User: The target is a DUF86 domain-containing protein from the TACK group.

Target sequence: MTKVDKQIVEEFLKEALEAIDEIESIVNTEESTFIRDRRARFSLRYSIVLAVEALADIAVAILEKDFNQVAETYREAFIKLAENTVINLSTAREMAKLASLRNIIVHRYWTVDDLKIYEEAKKGGVEVLRKFIQEVKQYIETKDP

Starting binder: MTRRERLRRIARRLRRLELSVGDYIQDARADAAGDGGEVERYSENPEPLILSPATIALHEQLKETLARLRERLA

All structures and binding outcomes here come from prediction and scoring, not from measurement.

What happens with binder edits L19->A and Y24->F? L19 rests against target E72, T73 and Y74, and Y24 against target H107.

Expert: This variant is inferior to the starting design by the score, and the model cannot place it reliably. Alanine probably leaves a gap where leucine fitted, although the lost hydroxyl of Y24 could also matter.

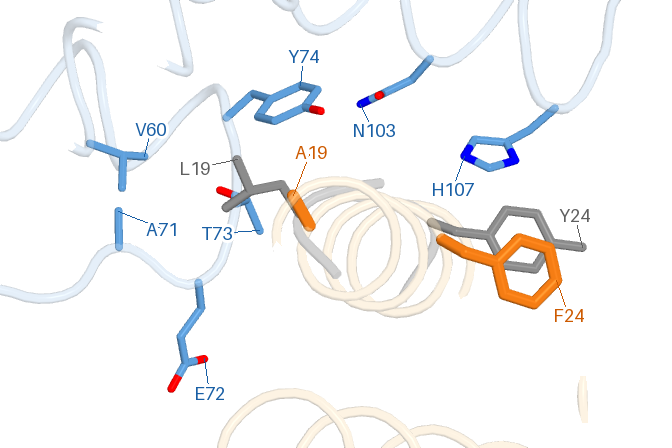
Binder edits L19->A and Y24->F near target Y74 and H107, with old side chains gray, new ones orange and target residues blue. In every panel, a dashed line is a polar contact in that particular model; the text follows the consensus of the predictions, so the two can differ.

User: What about Y24->I alone, at that first-helix contact with target H107?

Expert: The edit is predicted to be helpful, and this variant becomes the running best. I24 still touches H107, so that contact apparently needs no aromatic ring. Binder Q26 gains contact with target T73, while binder R16 and S20 lose hydrogen bonds to target Y74 and H107, respectively. These shifts do not clearly explain the gain.

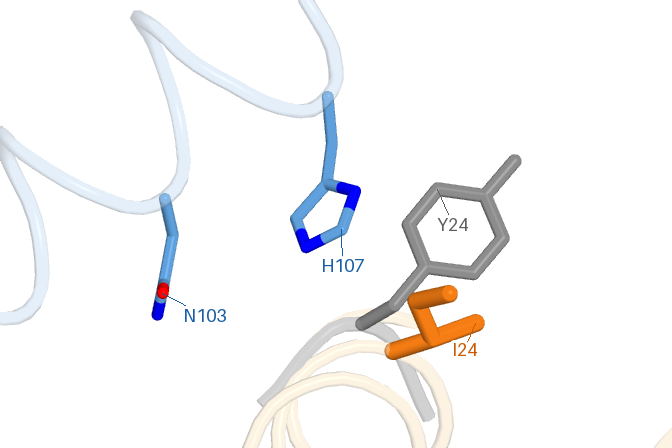
Binder Y24->I beside target N103 and H107.

User: In the running best, binder L19 nestles against target A71, E72, T73 and Y74. How does L19->P fare?

Expert: It is far less likely to bind, by the model, and no dependable complex emerges. Proline lacks a backbone amide hydrogen and probably distorts the first helix, besides giving up leucine's reach.

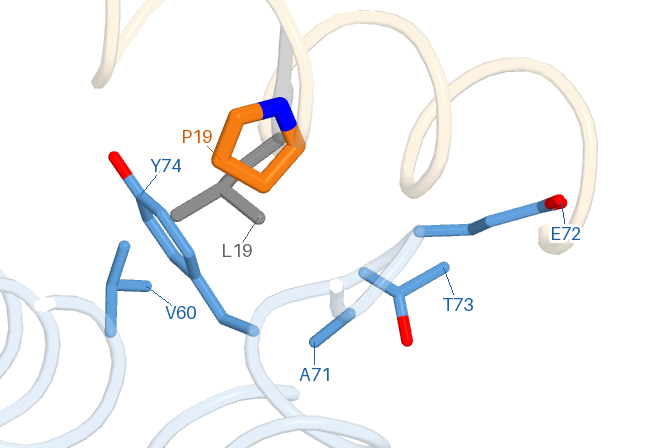
Binder L19->P beside target A71, E72, T73 and Y74.

User: Suppose the binder takes R15->F, L19->W and D27->N. R15 touches target V60 and pairs with E64, L19 covers the A71 to Y74 stretch, and D27 grazes target N103 and R108.

Expert: Together they are predicted to be very harmful, leaving the binder's position uncertain. Two large rings a helical turn apart may crowd the site, and phenylalanine cannot form a salt bridge, but no single edit can be blamed.

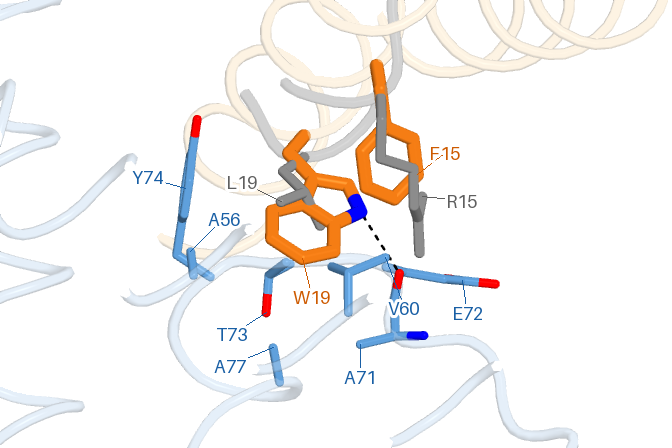
Binder L19->W and R15->F around target V60, A71 and Y74.

User: And D23->N, V39->L and R41->Y? Binder D23 contacts target T73, Y74 and N103 and forms a salt bridge with R102. On the second helix, V39 touches target I104, while R41 pairs with target E120 but lies near the positive K97.

Expert: By the score, this variant is inferior to the running best. N23 keeps a hydrogen bond to the Y74 backbone but loses the salt bridge and the hydrogen bond to N103. L39 reaches I104 and R108, and Y41 hydrogen-bonds to E120. Neutralizing D23 is a plausible cause, though it is not isolated.

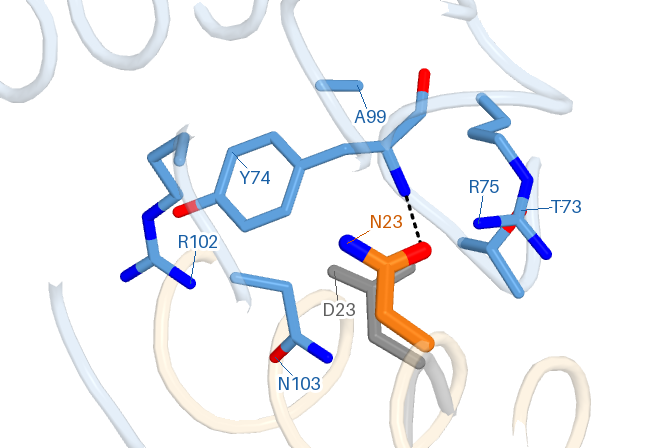
Binder D23->N among target Y74, R75, R102 and N103.

User: Binder loop residue E44 makes a backbone hydrogen bond with target T111 and lies against the similarly charged D113. What does E44->Q do?

Expert: It is predicted to be harmless, with no clear gain, so E44 stays. Q44 keeps both contacts. The backbone bond needs no particular side chain, and the repulsion it removes was presumably minor.

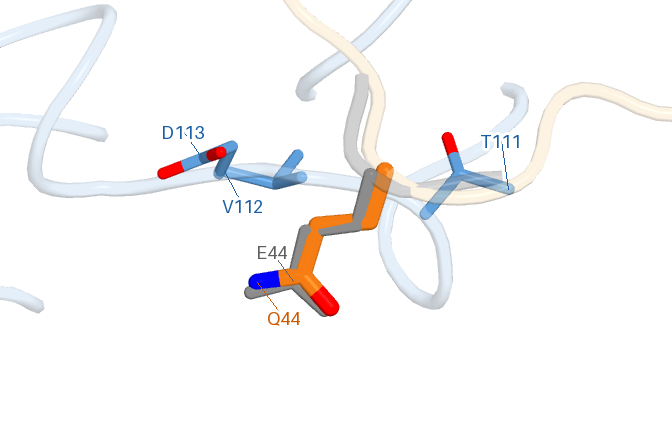
Binder E44->Q beside target T111, V112 and D113.

User: How about R15->V, L19->Y and S20->T? Binder R15 meets target V60 and E64, L19 meets A71 through Y74, and S20 hydrogen-bonds to R102.

Expert: The model finds this variant much less likely to bind and gives it no trustworthy placement. Valine and threonine branch close to the backbone, which helices tend to disfavor, and tyrosine may fit poorly in leucine's place. Any of these could contribute.

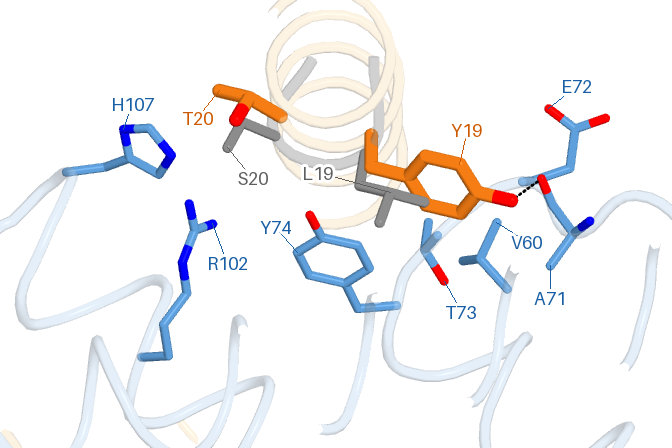
Binder L19->Y and S20->T near target Y74, R102 and H107.

User: What if D23->N comes with E47->D? Binder D23 engages target T73, Y74, R102 and N103, and loop residue E47 has a backbone hydrogen bond to target R108.

Expert: The pair is greatly inferior by the score, and its docking is unresolved. Both variants with N23 lose ground, suggesting that the negative charge matters, but the shorter side chain at 47 may add to the cost.

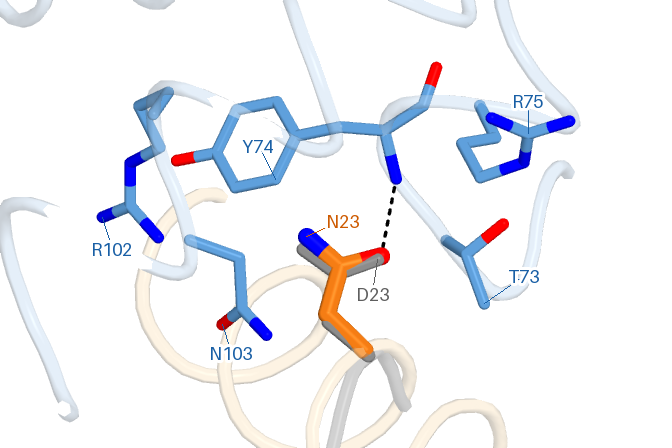
Binder D23->N near target T73, Y74, R102 and N103.

User: Binder V39 leans on target I104. What comes of V39->Y?

Expert: The variant is about as likely to bind as the running best, by the model, and is not kept. Y39 touches both I104 and R108, so there seems to be room for a ring but little reward for it.

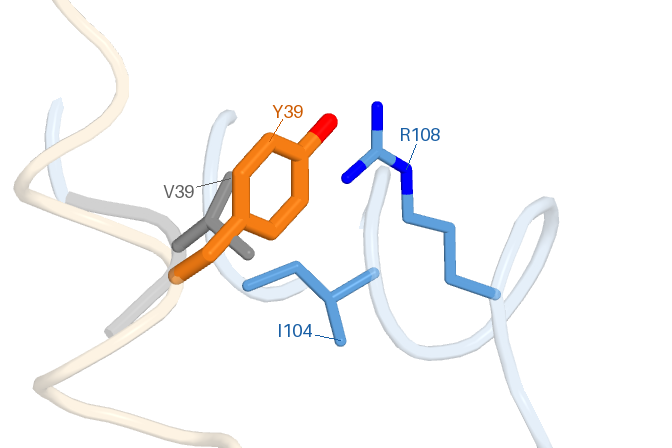
Binder V39->Y beside target I104 and R108.

User: Consider R15->Y, S43->H and P48->Y. Binder R15 contacts target V60 and E64, S43 hydrogen-bonds to target T111 and, through backbone, K116, and P48 brushes target R108.

Expert: The combination is predicted to be harmful. Y15 retains V60 but loses the E64 salt bridge, and neither H43 nor Y48 holds a lasting contact. Binder R41 also loses its pairing with target E120, and Y42 its contact with target L101. The loop edits may unsettle this patch, though their effect cannot be separated from that of Y15.

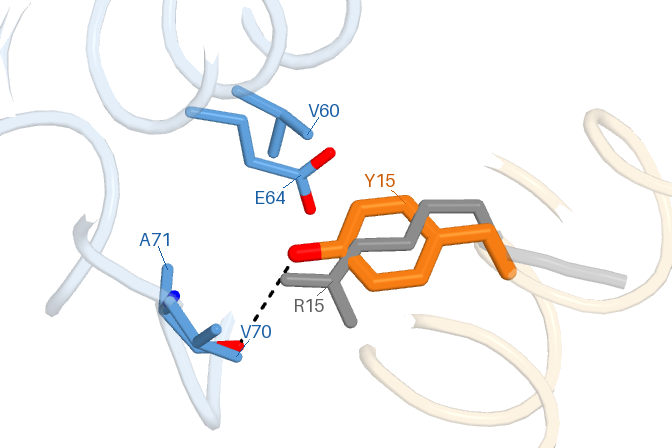
Binder R15->Y near target V60 and E64.

User: Binder I24 sits against target H107. How does I24->M compare?

Expert: The two are level by the score, so I24 remains. M24 touches H107 too, suggesting that either nonpolar, nonaromatic side chain serves here.

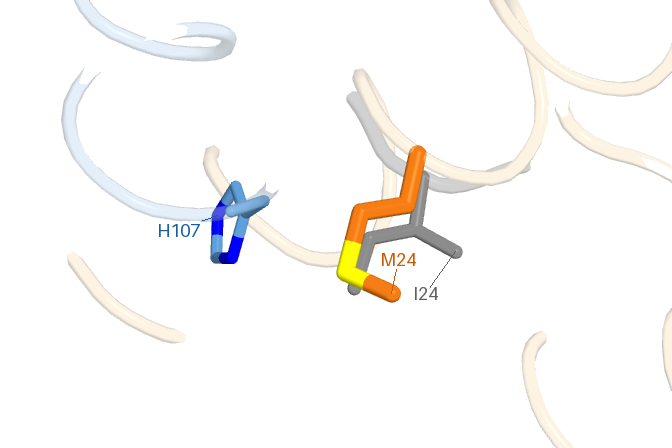
Binder I24->M beside target H107.

User: And R41->M, where the binder's arginine pairs with target E120 close to K97?

Expert: This edit is predicted to be harmless, but brings no advantage and is left behind. M41 lies against K97, and binder E38 gains a hydrogen bond to target S100. Losing a repulsion may offset losing the salt bridge.

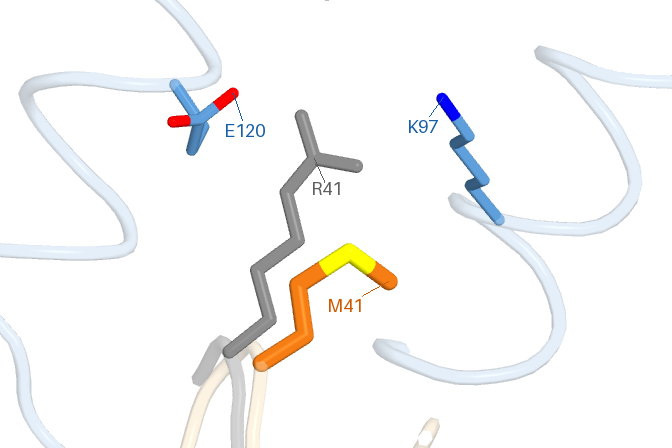
Binder R41->M near target K97 and E120.

User: What about Q26->E with A28->S? On the binder's first helix, Q26 touches target T73, while A28 has no regular partner on the target.

Expert: This variant is superior by the score, and both edits join the running best. E26 keeps T73 and adds a salt bridge with target R75, while S28 stays off the interface. The new charge pair is the likelier explanation, although neither edit appears alone.

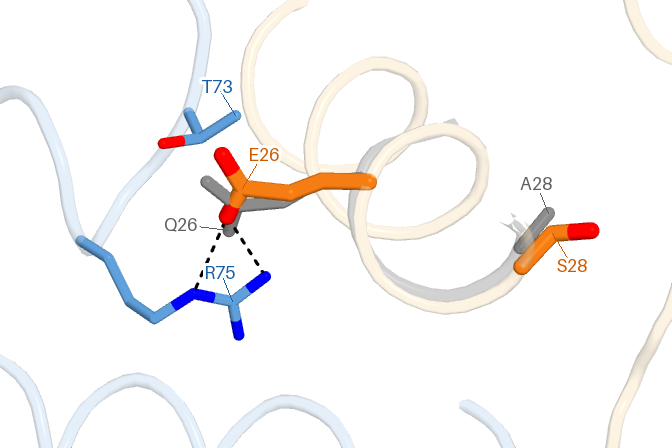
Binder Q26->E and A28->S, with target T73 and R75.

User: Binder G36, in the second helix, and L58 and H59, in the third, make no sustained target contact. What do G36->M, L58->E and H59->F do?

Expert: They make the design more likely to bind, by the model, and all three are carried forward. M36 only skims target R108, and E58 and F59 have no stable target partner, so contacts do not explain the gain. Replacing glycine might steady the helix.

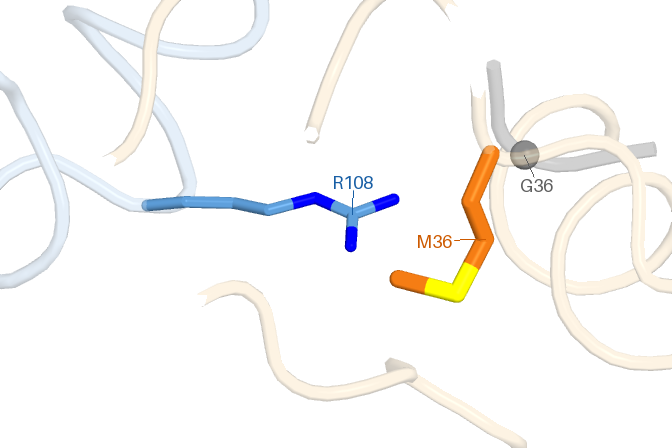
Binder G36->M near target R108.

User: Take R16->A, D23->T and E38->Y. Binder R16 forms salt bridges with target E53 and D57. D23 now pairs with target R75 while hydrogen-bonding to Y74 and N103, and E38 touches target S100.

Expert: These edits are predicted to be severely harmful. A16 merely grazes Y74, T23 touches N103 and H107 without the former polar bonds, and Y38 contacts K97 and S100. Losing salt bridges at both 16 and 23 probably accounts for much of the drop.

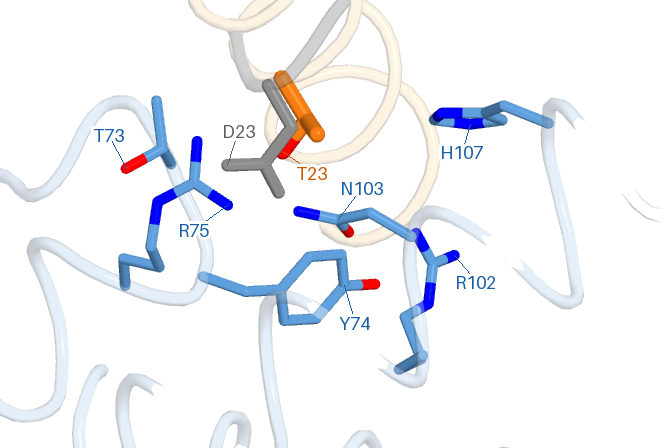
Binder D23->T among target Y74, R75, N103 and H107.

User: How do R16->K and E18->L fare? Binder R16 bridges target E53 and D57, and E18 has only a faint contact with target E72.

Expert: The score puts this variant as inferior to the running best. K16 pairs only with E53, and L18 remains marginal. Binder R15 switches from target E64 to D57. Arginine's broad, forked tip may span two acids better than lysine can, though L18 could share the cost.

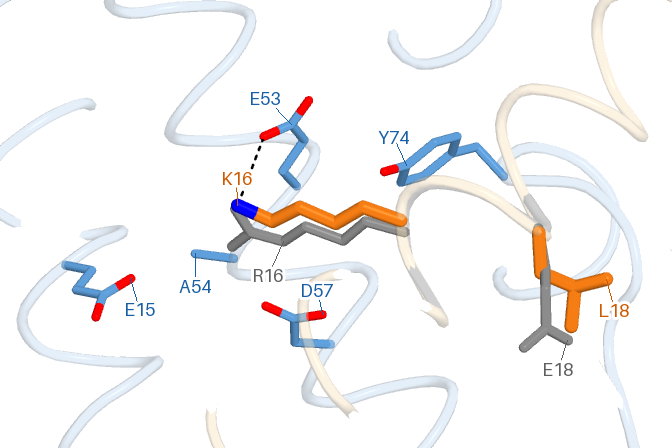
Binder R16->K and E18->L, with target E53 and D57.

User: What happens with R16->N, E18->G and L19->M? The old binder residues contact target E53 and D57, the edge of E72, and A71 through Y74, respectively.

Expert: Binding becomes less likely, by the model. N16 touches Y74 but forms no salt bridge, and G18 still only skims E72. M19 meets V60, T73 and Y74, losing A71 and E72, and binder R15 again trades E64 for D57. The missing charge, a helix loosened by glycine and the altered fit could each contribute.

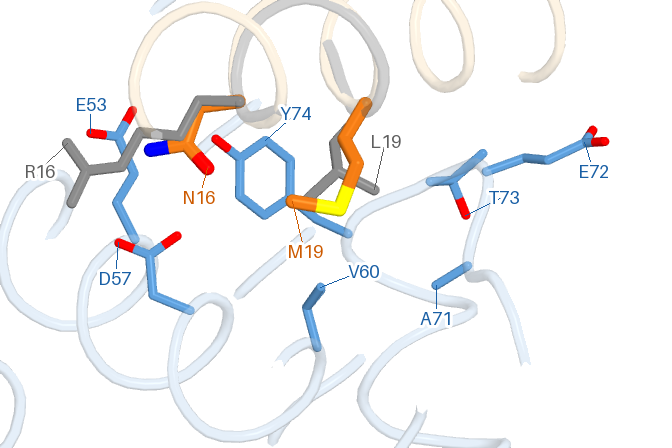
Binder L19->M and R16->N near target E53, D57, V60 and Y74.

User: Binder V39 now only lightly touches target I104 and R108. What about V39->P?

Expert: It is predicted to be strongly harmful. P39 just brushes I104, while binder D23 loses its salt bridge to target R75 and S43 its hydrogen bond to target T111. Since tyrosine is tolerated here, proline probably acts by disturbing the second helix.

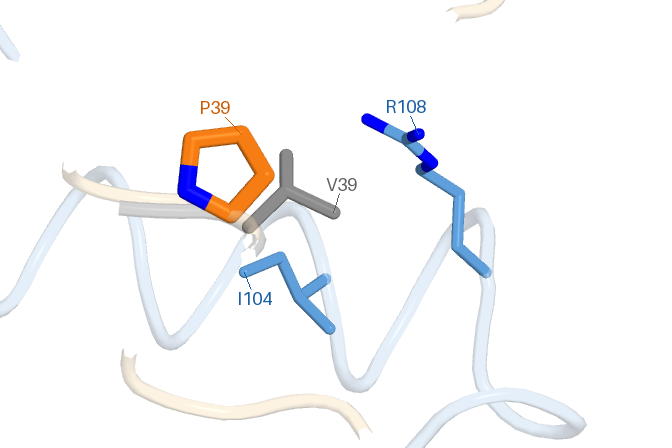
Binder V39->P beside target I104 and R108.

User: Which design is best overall, and what does this target want from a binder?

Expert: The best carries Y24->I, Q26->E, A28->S, G36->M, L58->E and H59->F. It is far superior to the starting design by the score, with a confidently predicted interface.

Final binder: MTRRERLRRIARRLRRLELSVGDIIEDSRADAAGDMGEVERYSENPEPLILSPATIAEFEQLKETLARLRERLA

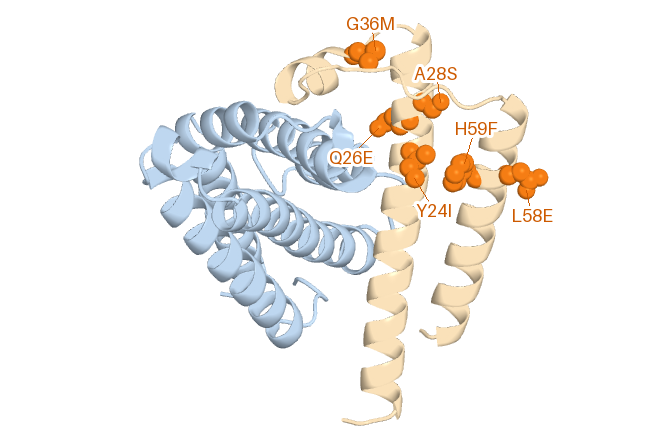
The whole final complex, with the target pale blue, the binder pale orange and side chains that differ from the start as orange spheres.

The predictions favor a first helix whose charges complement the target's. Binder R12, R15 and R16 face target acids E15, E53, D57 and E64. Further along, binder D23, E26 and D27 pair with target R75, and D31 with R108. Between these groups, binder L19 fits against target A71 through Y74, and isoleucine or methionine at 24 suits target H107.

A second patch uses binder Y42 against target L101, I104 and E120, with the small, polar S43 bonding to target T111. Binder positions 39, 41 and 44 tolerate some change.

The predictions disfavor proline at helical positions 19 and 39. Every variant replacing R15, R16, L19 or D23 also scores lower, although most of that evidence comes from combined edits.